Our target is a predicted transcriptional regulator from Actinomycetes, or possibly one domain of it.

Target sequence: MTSTSVNQPADILNSSCPSRTVLRHLTDRWTPMIVTVLATGEQVRFKTLKEKVQGISPKVLTETLRSMQRDGLLRREVTASIPPRVDYQLTDLGMSIVEPLSTLRCWAETHVDEVIAHREAYDRGVN

Starting minibinder: SELEELKSQLDEDDLWMIDDLEQIGLDDYEGFEVAANNYLKIFNDLLAKGDLSKKEEAKVKAYIRVVKLLMEKYKKIDKARKAAAQ

The two are predicted to dock like this:
Amino acid sequence: MTSTSVNQPADILNSSCPSRTVLRHLTDRWTPMIVTVLATGEQVRFKTLKEKVQGISPKVLTETLRSMQRDGLLRREVTASIPPRVDYQLTDLGMSIVEPLSTLRCWAETHVDEVIAHREAYDRGVN
Amino acid sequence: SELEELKSQLDEDDLWMIDDLEQIGLDDYEGFEVAANNYLKIFNDLLAKGDLSKKEEAKVKAYIRVVKLLMEKYKKIDKARKAAAQ
């Protein structure tokens, strides 16, 4: 038995632990999709992010990117052009979440048919 | 208003910059001011290089005017917010 695991300051089961907010932000509606597009570690234009993340509005994309930047997951670079070019790139911290999120994404993609089938059966048979 | 009229004259690709600044300006005037001044520096440097076409120069001048109008707008909002807190 190691007391260090019990004494770890971060604990998502603790209602006051800030790690809950970190986890919630990482699993936000759009964040996993944005990370997927940025996963190569290369700079990606705002326009490209908007195009690849189907269904996201420019406003929501901007809000989400700003939240990720505030958490240190990505950096934003503005290049002087007409119109101005804005590029996003994951930081080292942001790169560290690619594998965890990829695992969740792969699970979702692999099991989507089964999950949807159960959901539909539930919706038809709920008493 | 002059801001709404200028926005109507810009392409969709141009409008994301404006939306980005307005999102910041709603609740973080200090961050907004930094971002807005950075855009102004970029645009003024582009004009100073003197290698823009007339169409490009007109667009950059329009960007500068929009940013300055946004600064005026969000400065007023911030000032009113601070006055209400007293």

Every structure and binding effect we discuss comes from computation, and none from measurement.

We begin with the starting design as our reference and three replacements in the binder: D20N in helix 2, F43L in helix 3 and Y63L in helix 4. The reference has no reliable placement on the target, so we cannot say what the old residues touch. When these are introduced, the predicted complex is weaker. The variant cannot be placed either, so contacts offer no explanation.

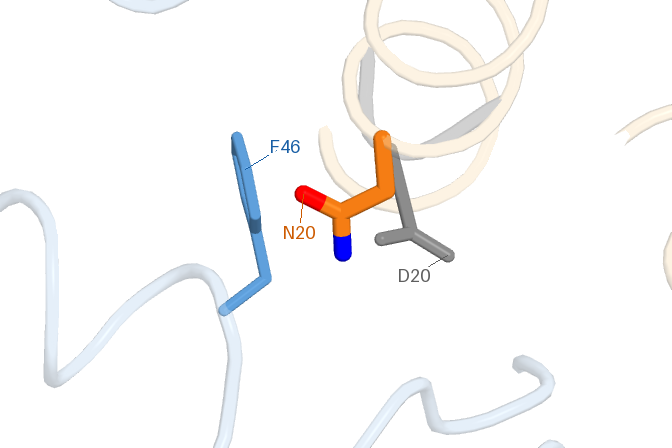
D20N near target F46, with the old binder laid onto the new pose; in close-ups, old side chains are gray, new ones orange and target residues blue. Only one of the repeated predictions is pictured each time, with dashes for its possible hydrogen bonds; only those that persist from model to model count as bonds in the text.

Next we pair D20Q with Y63F, again with no known contacts to start from. Of the two designs, the better predicted binder is the reference. The variant's position stays uncertain, as does the reason.

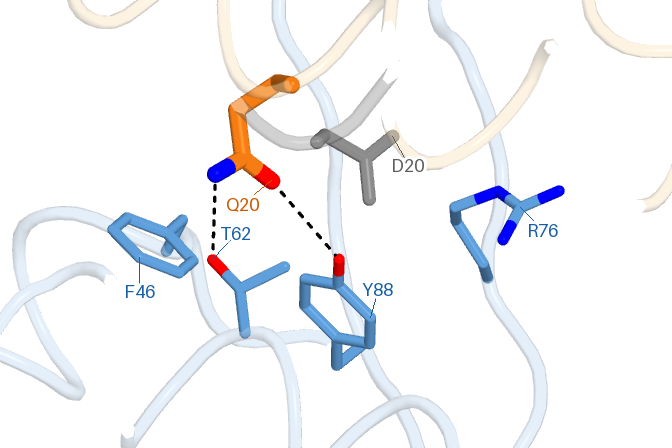
D20Q with target F46, T62, R76 and Y88.

Now take D20L and Q23R in helix 2, together with Y63H. As a result, predicted affinity is lost. We still have no trustworthy interface to interpret.

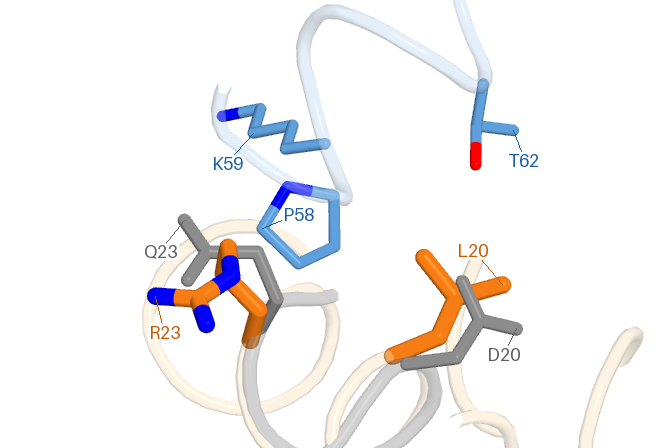
Q23R and D20L near target P58, K59 and T62, with the old binder laid onto the new pose.

On the same reference, we combine D20E with A35E and I42M in helix 3. With these introduced, the modelled complex is tighter, and this variant becomes the reference. A definite pose appears: E20 and E35 both form salt bridges with target R76, E20 hydrogen-bonds to target Y88, and M42 lies against target V78, A80 and P84. Two carboxylates around an arginine, plus a nonpolar contact, plausibly anchor the binder, though we cannot divide the credit.

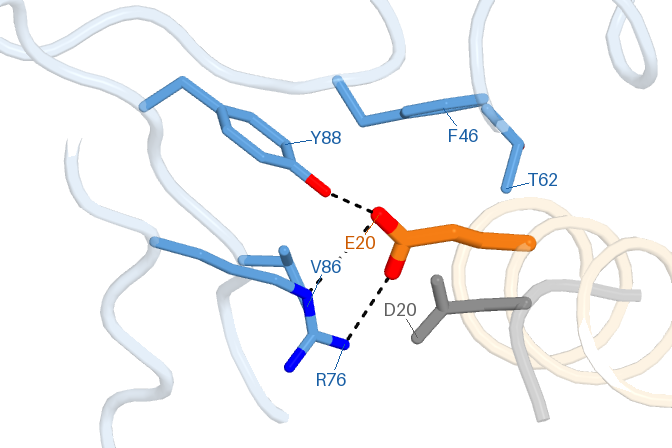
D20E with target F46, T62, R76, V86 and Y88.

Consider D19M in helix 2 and L46F in helix 3. D19 only grazes target P58, while L46 rests on target A80. Between reference and variant, the better predicted binder is the variant, by far, and we carry both replacements forward. M19 now packs against P58, and binder F46 spans the target loop at A80, S81 and I82. Both probably bury more nonpolar surface, even though binder M42 and L52 give up some packing.

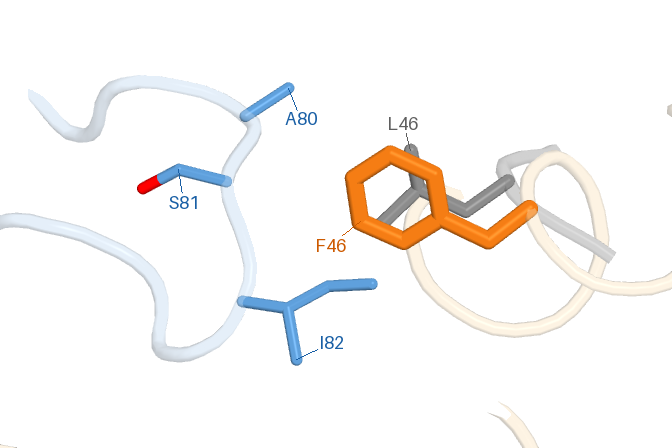
Binder L46F with target A80, S81 and I82.

We turn to W16K and M17W in helix 2, with N44D in helix 3. W16 lies against target F46, K47 and K50, M17 touches target P84, and N44 has no consistent partner. These replacements cost predicted affinity. W17 still meets P84, but K16 packs only against K47 and brings positive charge near target R45 and K47. Lost aromatic packing and repulsion are likely causes.

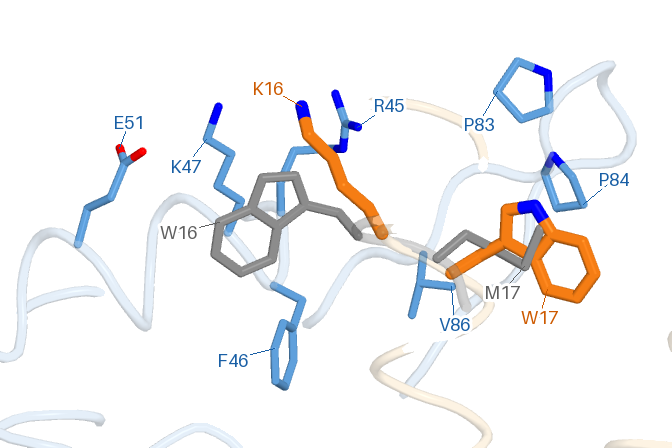
W16K and M17W with target R45, F46, K47 and P84.

Y39E and F43D both fall in helix 3. Y39 hydrogen-bonds to target R76 and covers target V78 and P84, and F43 also meets P84. When the pair is introduced, the predicted complex is far weaker, with no dependable pose. Carboxylates are presumably poor substitutes for rings against valine and proline.

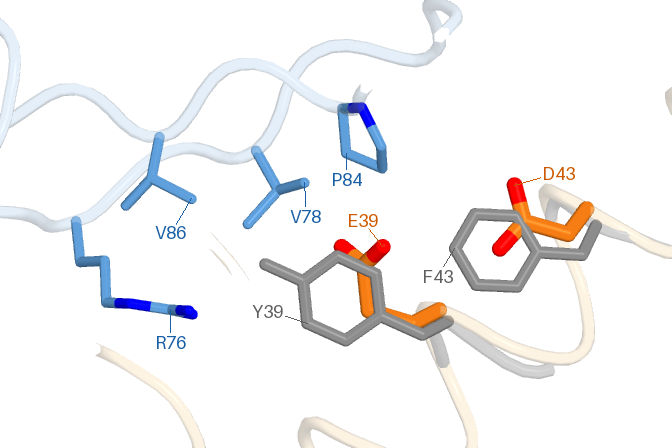
Y39E and F43D near target R76, V78, P84 and V86, with the variant laid onto the earlier design's pose.

Our next variant carries E20M, I24D and Y63V. Besides its polar bonds, E20 packs against target F46 and V86; I24, in helix 2, leans on target R66, and Y63 on target I82 and P83. Of the two designs, the reference is predicted to bind far better. The variant cannot be placed reliably, perhaps because it sacrifices a salt bridge and nonpolar bulk together.

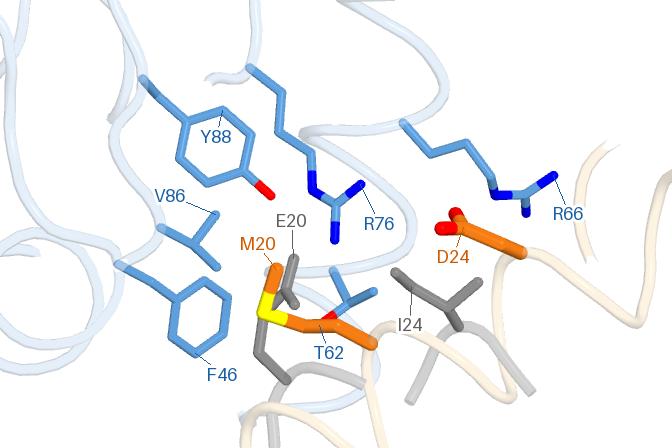
E20M and I24D with target F46, R66, R76, V86 and Y88.

Suppose we move a ring within the binder, using F46L and L52F. Binder F46 covers target A80, S81 and I82, while L52, in a loop, just brushes I82. As a result of the swap, computed affinity is lost. F52 does pack against I82, but L46 scarcely reaches A80 and S81. The ring seems more useful at position 46.

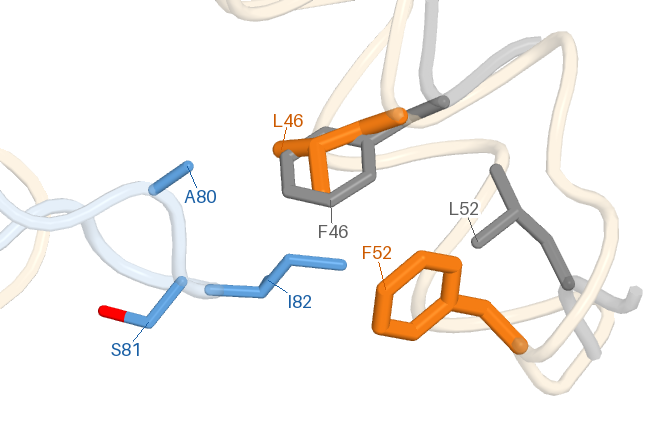
Binder F46L and L52F with target A80, S81 and I82.

Now come E20L, M42V and F43Q. E20 bonds to target R76 and Y88, M42 touches target A80 and P84, and F43 shares that proline. With all three introduced, the modelled complex is much weaker. No clear pose remains, so we can only suspect the combined loss of polar anchoring and helix 3 packing.

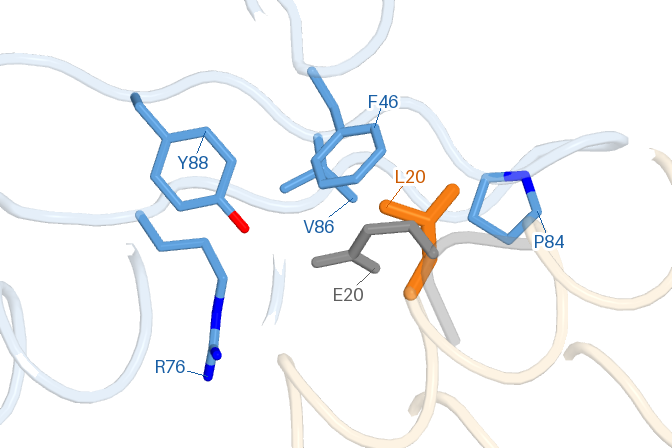
E20L with target F46, R76, P84, V86 and Y88.

With I24V and L52G, we change a residue resting on target R66 and another skimming target I82. The better predicted binder is the reference, by a wide margin. V24 still meets R66, but G52 has no stable contact, and binder F46 loses target A80 and S81. Glycine may loosen the loop following helix 3, although the shorter valine could also contribute.

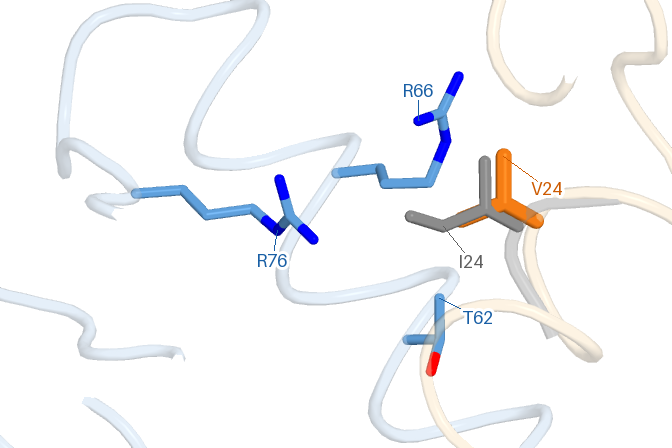
I24V with target T62, R66 and R76.

Here we combine E20L, I24V and E35K. Both glutamates pair with target R76, and I24 touches target R66. The result is a large loss of predicted affinity. L20 keeps its packing against target F46 and V86 but loses the polar bonds, and K35 puts a positive charge beside R76. V24 hardly reaches R66, which also loses its salt bridge to binder D28. Packing alone apparently cannot satisfy this arginine patch.

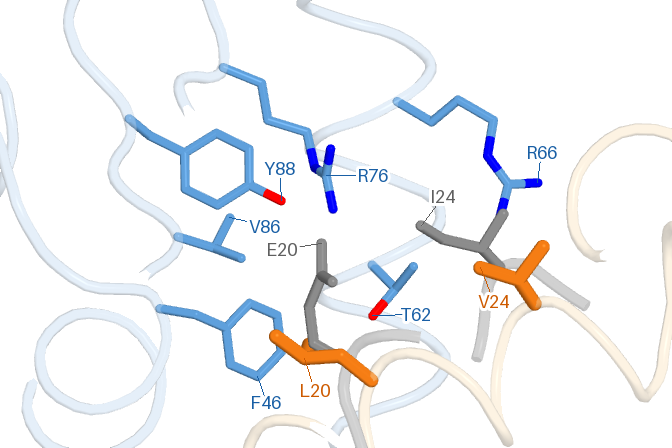
E20L and I24V with target F46, R66, R76, V86 and Y88.

Take M19S, with V60I and Y63Q in helix 4. On the target, M19 contacts P58, V60 contacts I82, and Y63 contacts I82 and P83. When these are introduced, the computed complex is far weaker. I60 keeps I82, but S19 only brushes P58, and Q63 only brushes target P83 and P84. Smaller polar side chains probably leave these prolines poorly covered.

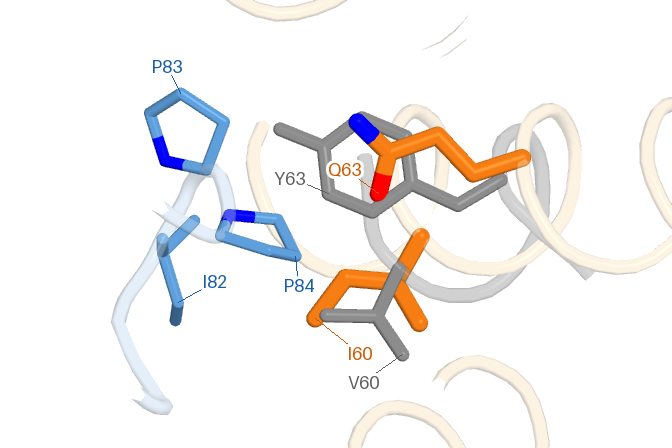
Y63Q and V60I with target I82, P83 and P84.

Next are D27V in helix 2, K49A in helix 3, and Y63W. D27 forms a salt bridge with target K59 but sits near the like charge of target E63; K49 has no steady partner, and Y63 lies on target I82 and P83. Of the two designs, the better predicted binder is the variant, which becomes our reference. V27 packs against target K59, T62 and E63, while W63 shifts to target P84. Trading mixed electrostatics for packing may help, but no replacement is tested alone.

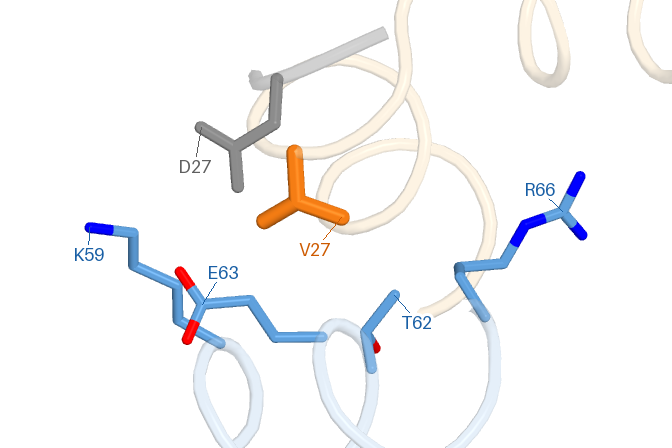
D27V with target K59, T62, E63 and R66.

Q23N and E35D each shorten a side chain by one carbon. Q23 touches target P58 and T62 and hydrogen-bonds to the backbone of target K59; E35 now bridges target R66 and R76. Predicted affinity is essentially neither gained nor lost, so the reference stays. D35 keeps both salt bridges, and N23 packs against K59 and T62 without the hydrogen bond, suggesting some tolerance for length here.

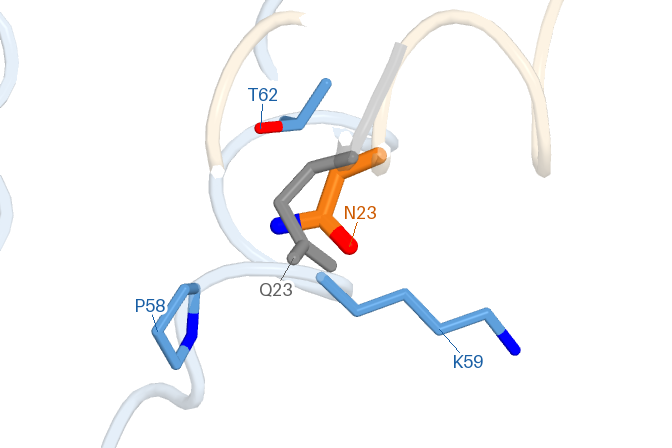
Q23N with target P58, K59 and T62.

What about W16D with E35A? W16 covers target F46, K47 and K50, and E35 holds the two target arginines. Once these are introduced, the predicted complex is weaker. D16 gains a salt bridge to K47, but binder E12 loses its own, and A35 scarcely meets target R76. The new charge pair probably cannot repay the lost ring and salt bridges.

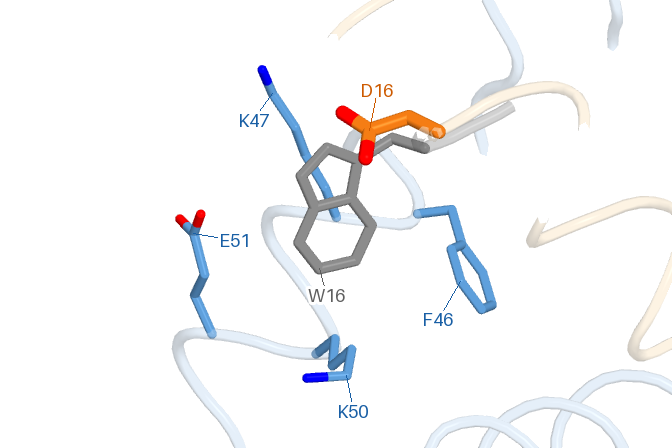
W16D with target F46, K47, K50 and E51.

Another variant joins V27D and E35A with D78E in helix 4. V27 sits against target K59, T62 and E63, E35 pairs with target R66 and R76, and D78 makes no lasting contact. Of the two, the reference is by far the better predicted binder. The variant has no settled pose, possibly because an acid returns near E63 while another is withdrawn from the arginines.

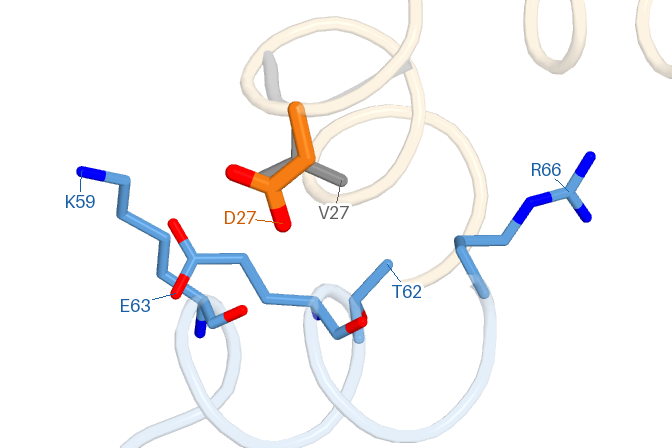
V27D near target K59, T62, E63 and R66, with the variant laid onto the earlier design's pose.

V27K changes that same valine, and F43Y changes a ring resting on target P84. As a result, much predicted affinity is lost. Y43 keeps P84, and K27 forms a salt bridge with target E63 but leaves target K59 and T62. Binder I24 and E35 also stop packing against target R76. A charge of either sign may fit awkwardly between K59 and E63, though we cannot exclude an effect of the tyrosine.

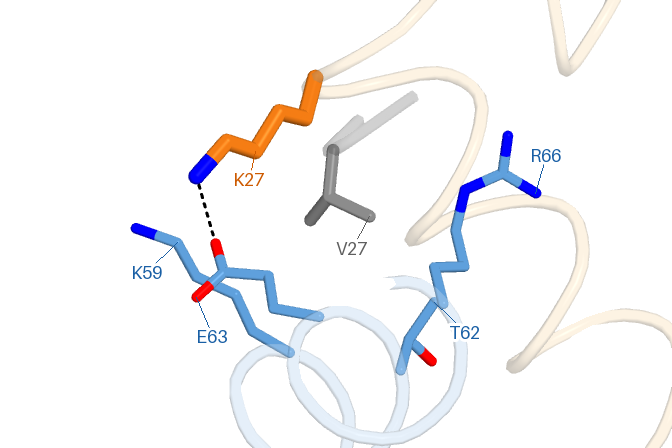
V27K with target K59, T62, E63 and R66.

Now consider E20D and Q23E. E20 engages target F46, R76 and Y88, while Q23 touches target P58 and T62 and bonds to the backbone of target K59. When both are introduced, the modelled complex is weaker. D20 keeps the same partners, and E23 packs against P58, K59 and T62 without the hydrogen bond. Since N23 loses that bond at no evident cost, the contacts do not settle this; the added charge or the shorter reach at position 20 may matter.

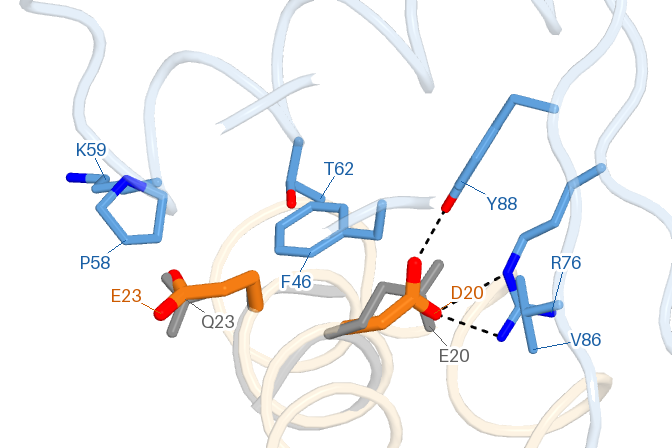
E20D and Q23E with target F46, P58, K59, T62, R76 and Y88.

The best design overall therefore carries D19M, D20E, D27V, A35E, I42M, L46F, K49A and Y63W. It has a confidently modelled interface and is predicted to bind far better than the start.

Its sequence: SELEELKSQLDEDDLWMIMELEQIGLVDYEGFEVEANNYLKMFNDFLAAGDLSKKEEAKVKAWIRVVKLLMEKYKKIDKARKAAAQ

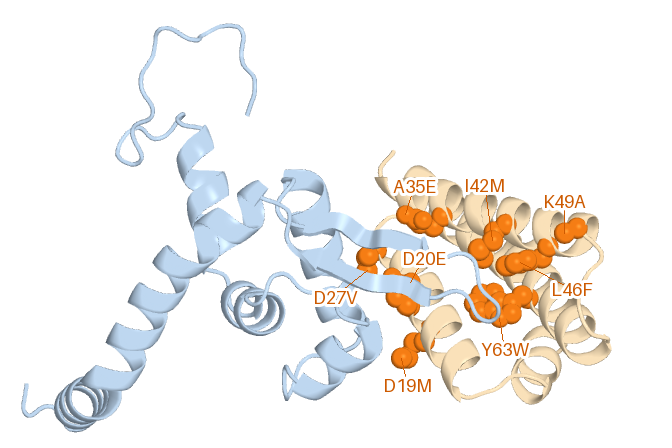
The whole final complex, with the target pale blue, the binder pale orange and side chains that differ from the start as orange spheres.

So what does this target want? The predictions favor acids facing its arginines: glutamate at binder position 20 for target R76 and Y88, and glutamate or aspartate at 35 for target R66 and R76. Along helix 2, they favor nonpolar packing, with W16 against target F46, K47 and K50, M19 on target P58, I24 against the arginines, and V27 among target K59, T62 and E63. For the target stretch from V78 to P84, they favor large nonpolar or aromatic side chains, supplied by binder Y39, M42, F43, F46 and W63.

Because the replacements come in groups, each single preference is an inference. With that caution, the predictions argue against lysine at binder positions 16 and 35, either charge at 27, a nonpolar residue at 20, glycine at 52, and small or polar substitutes for the side chains that cover the target's prolines.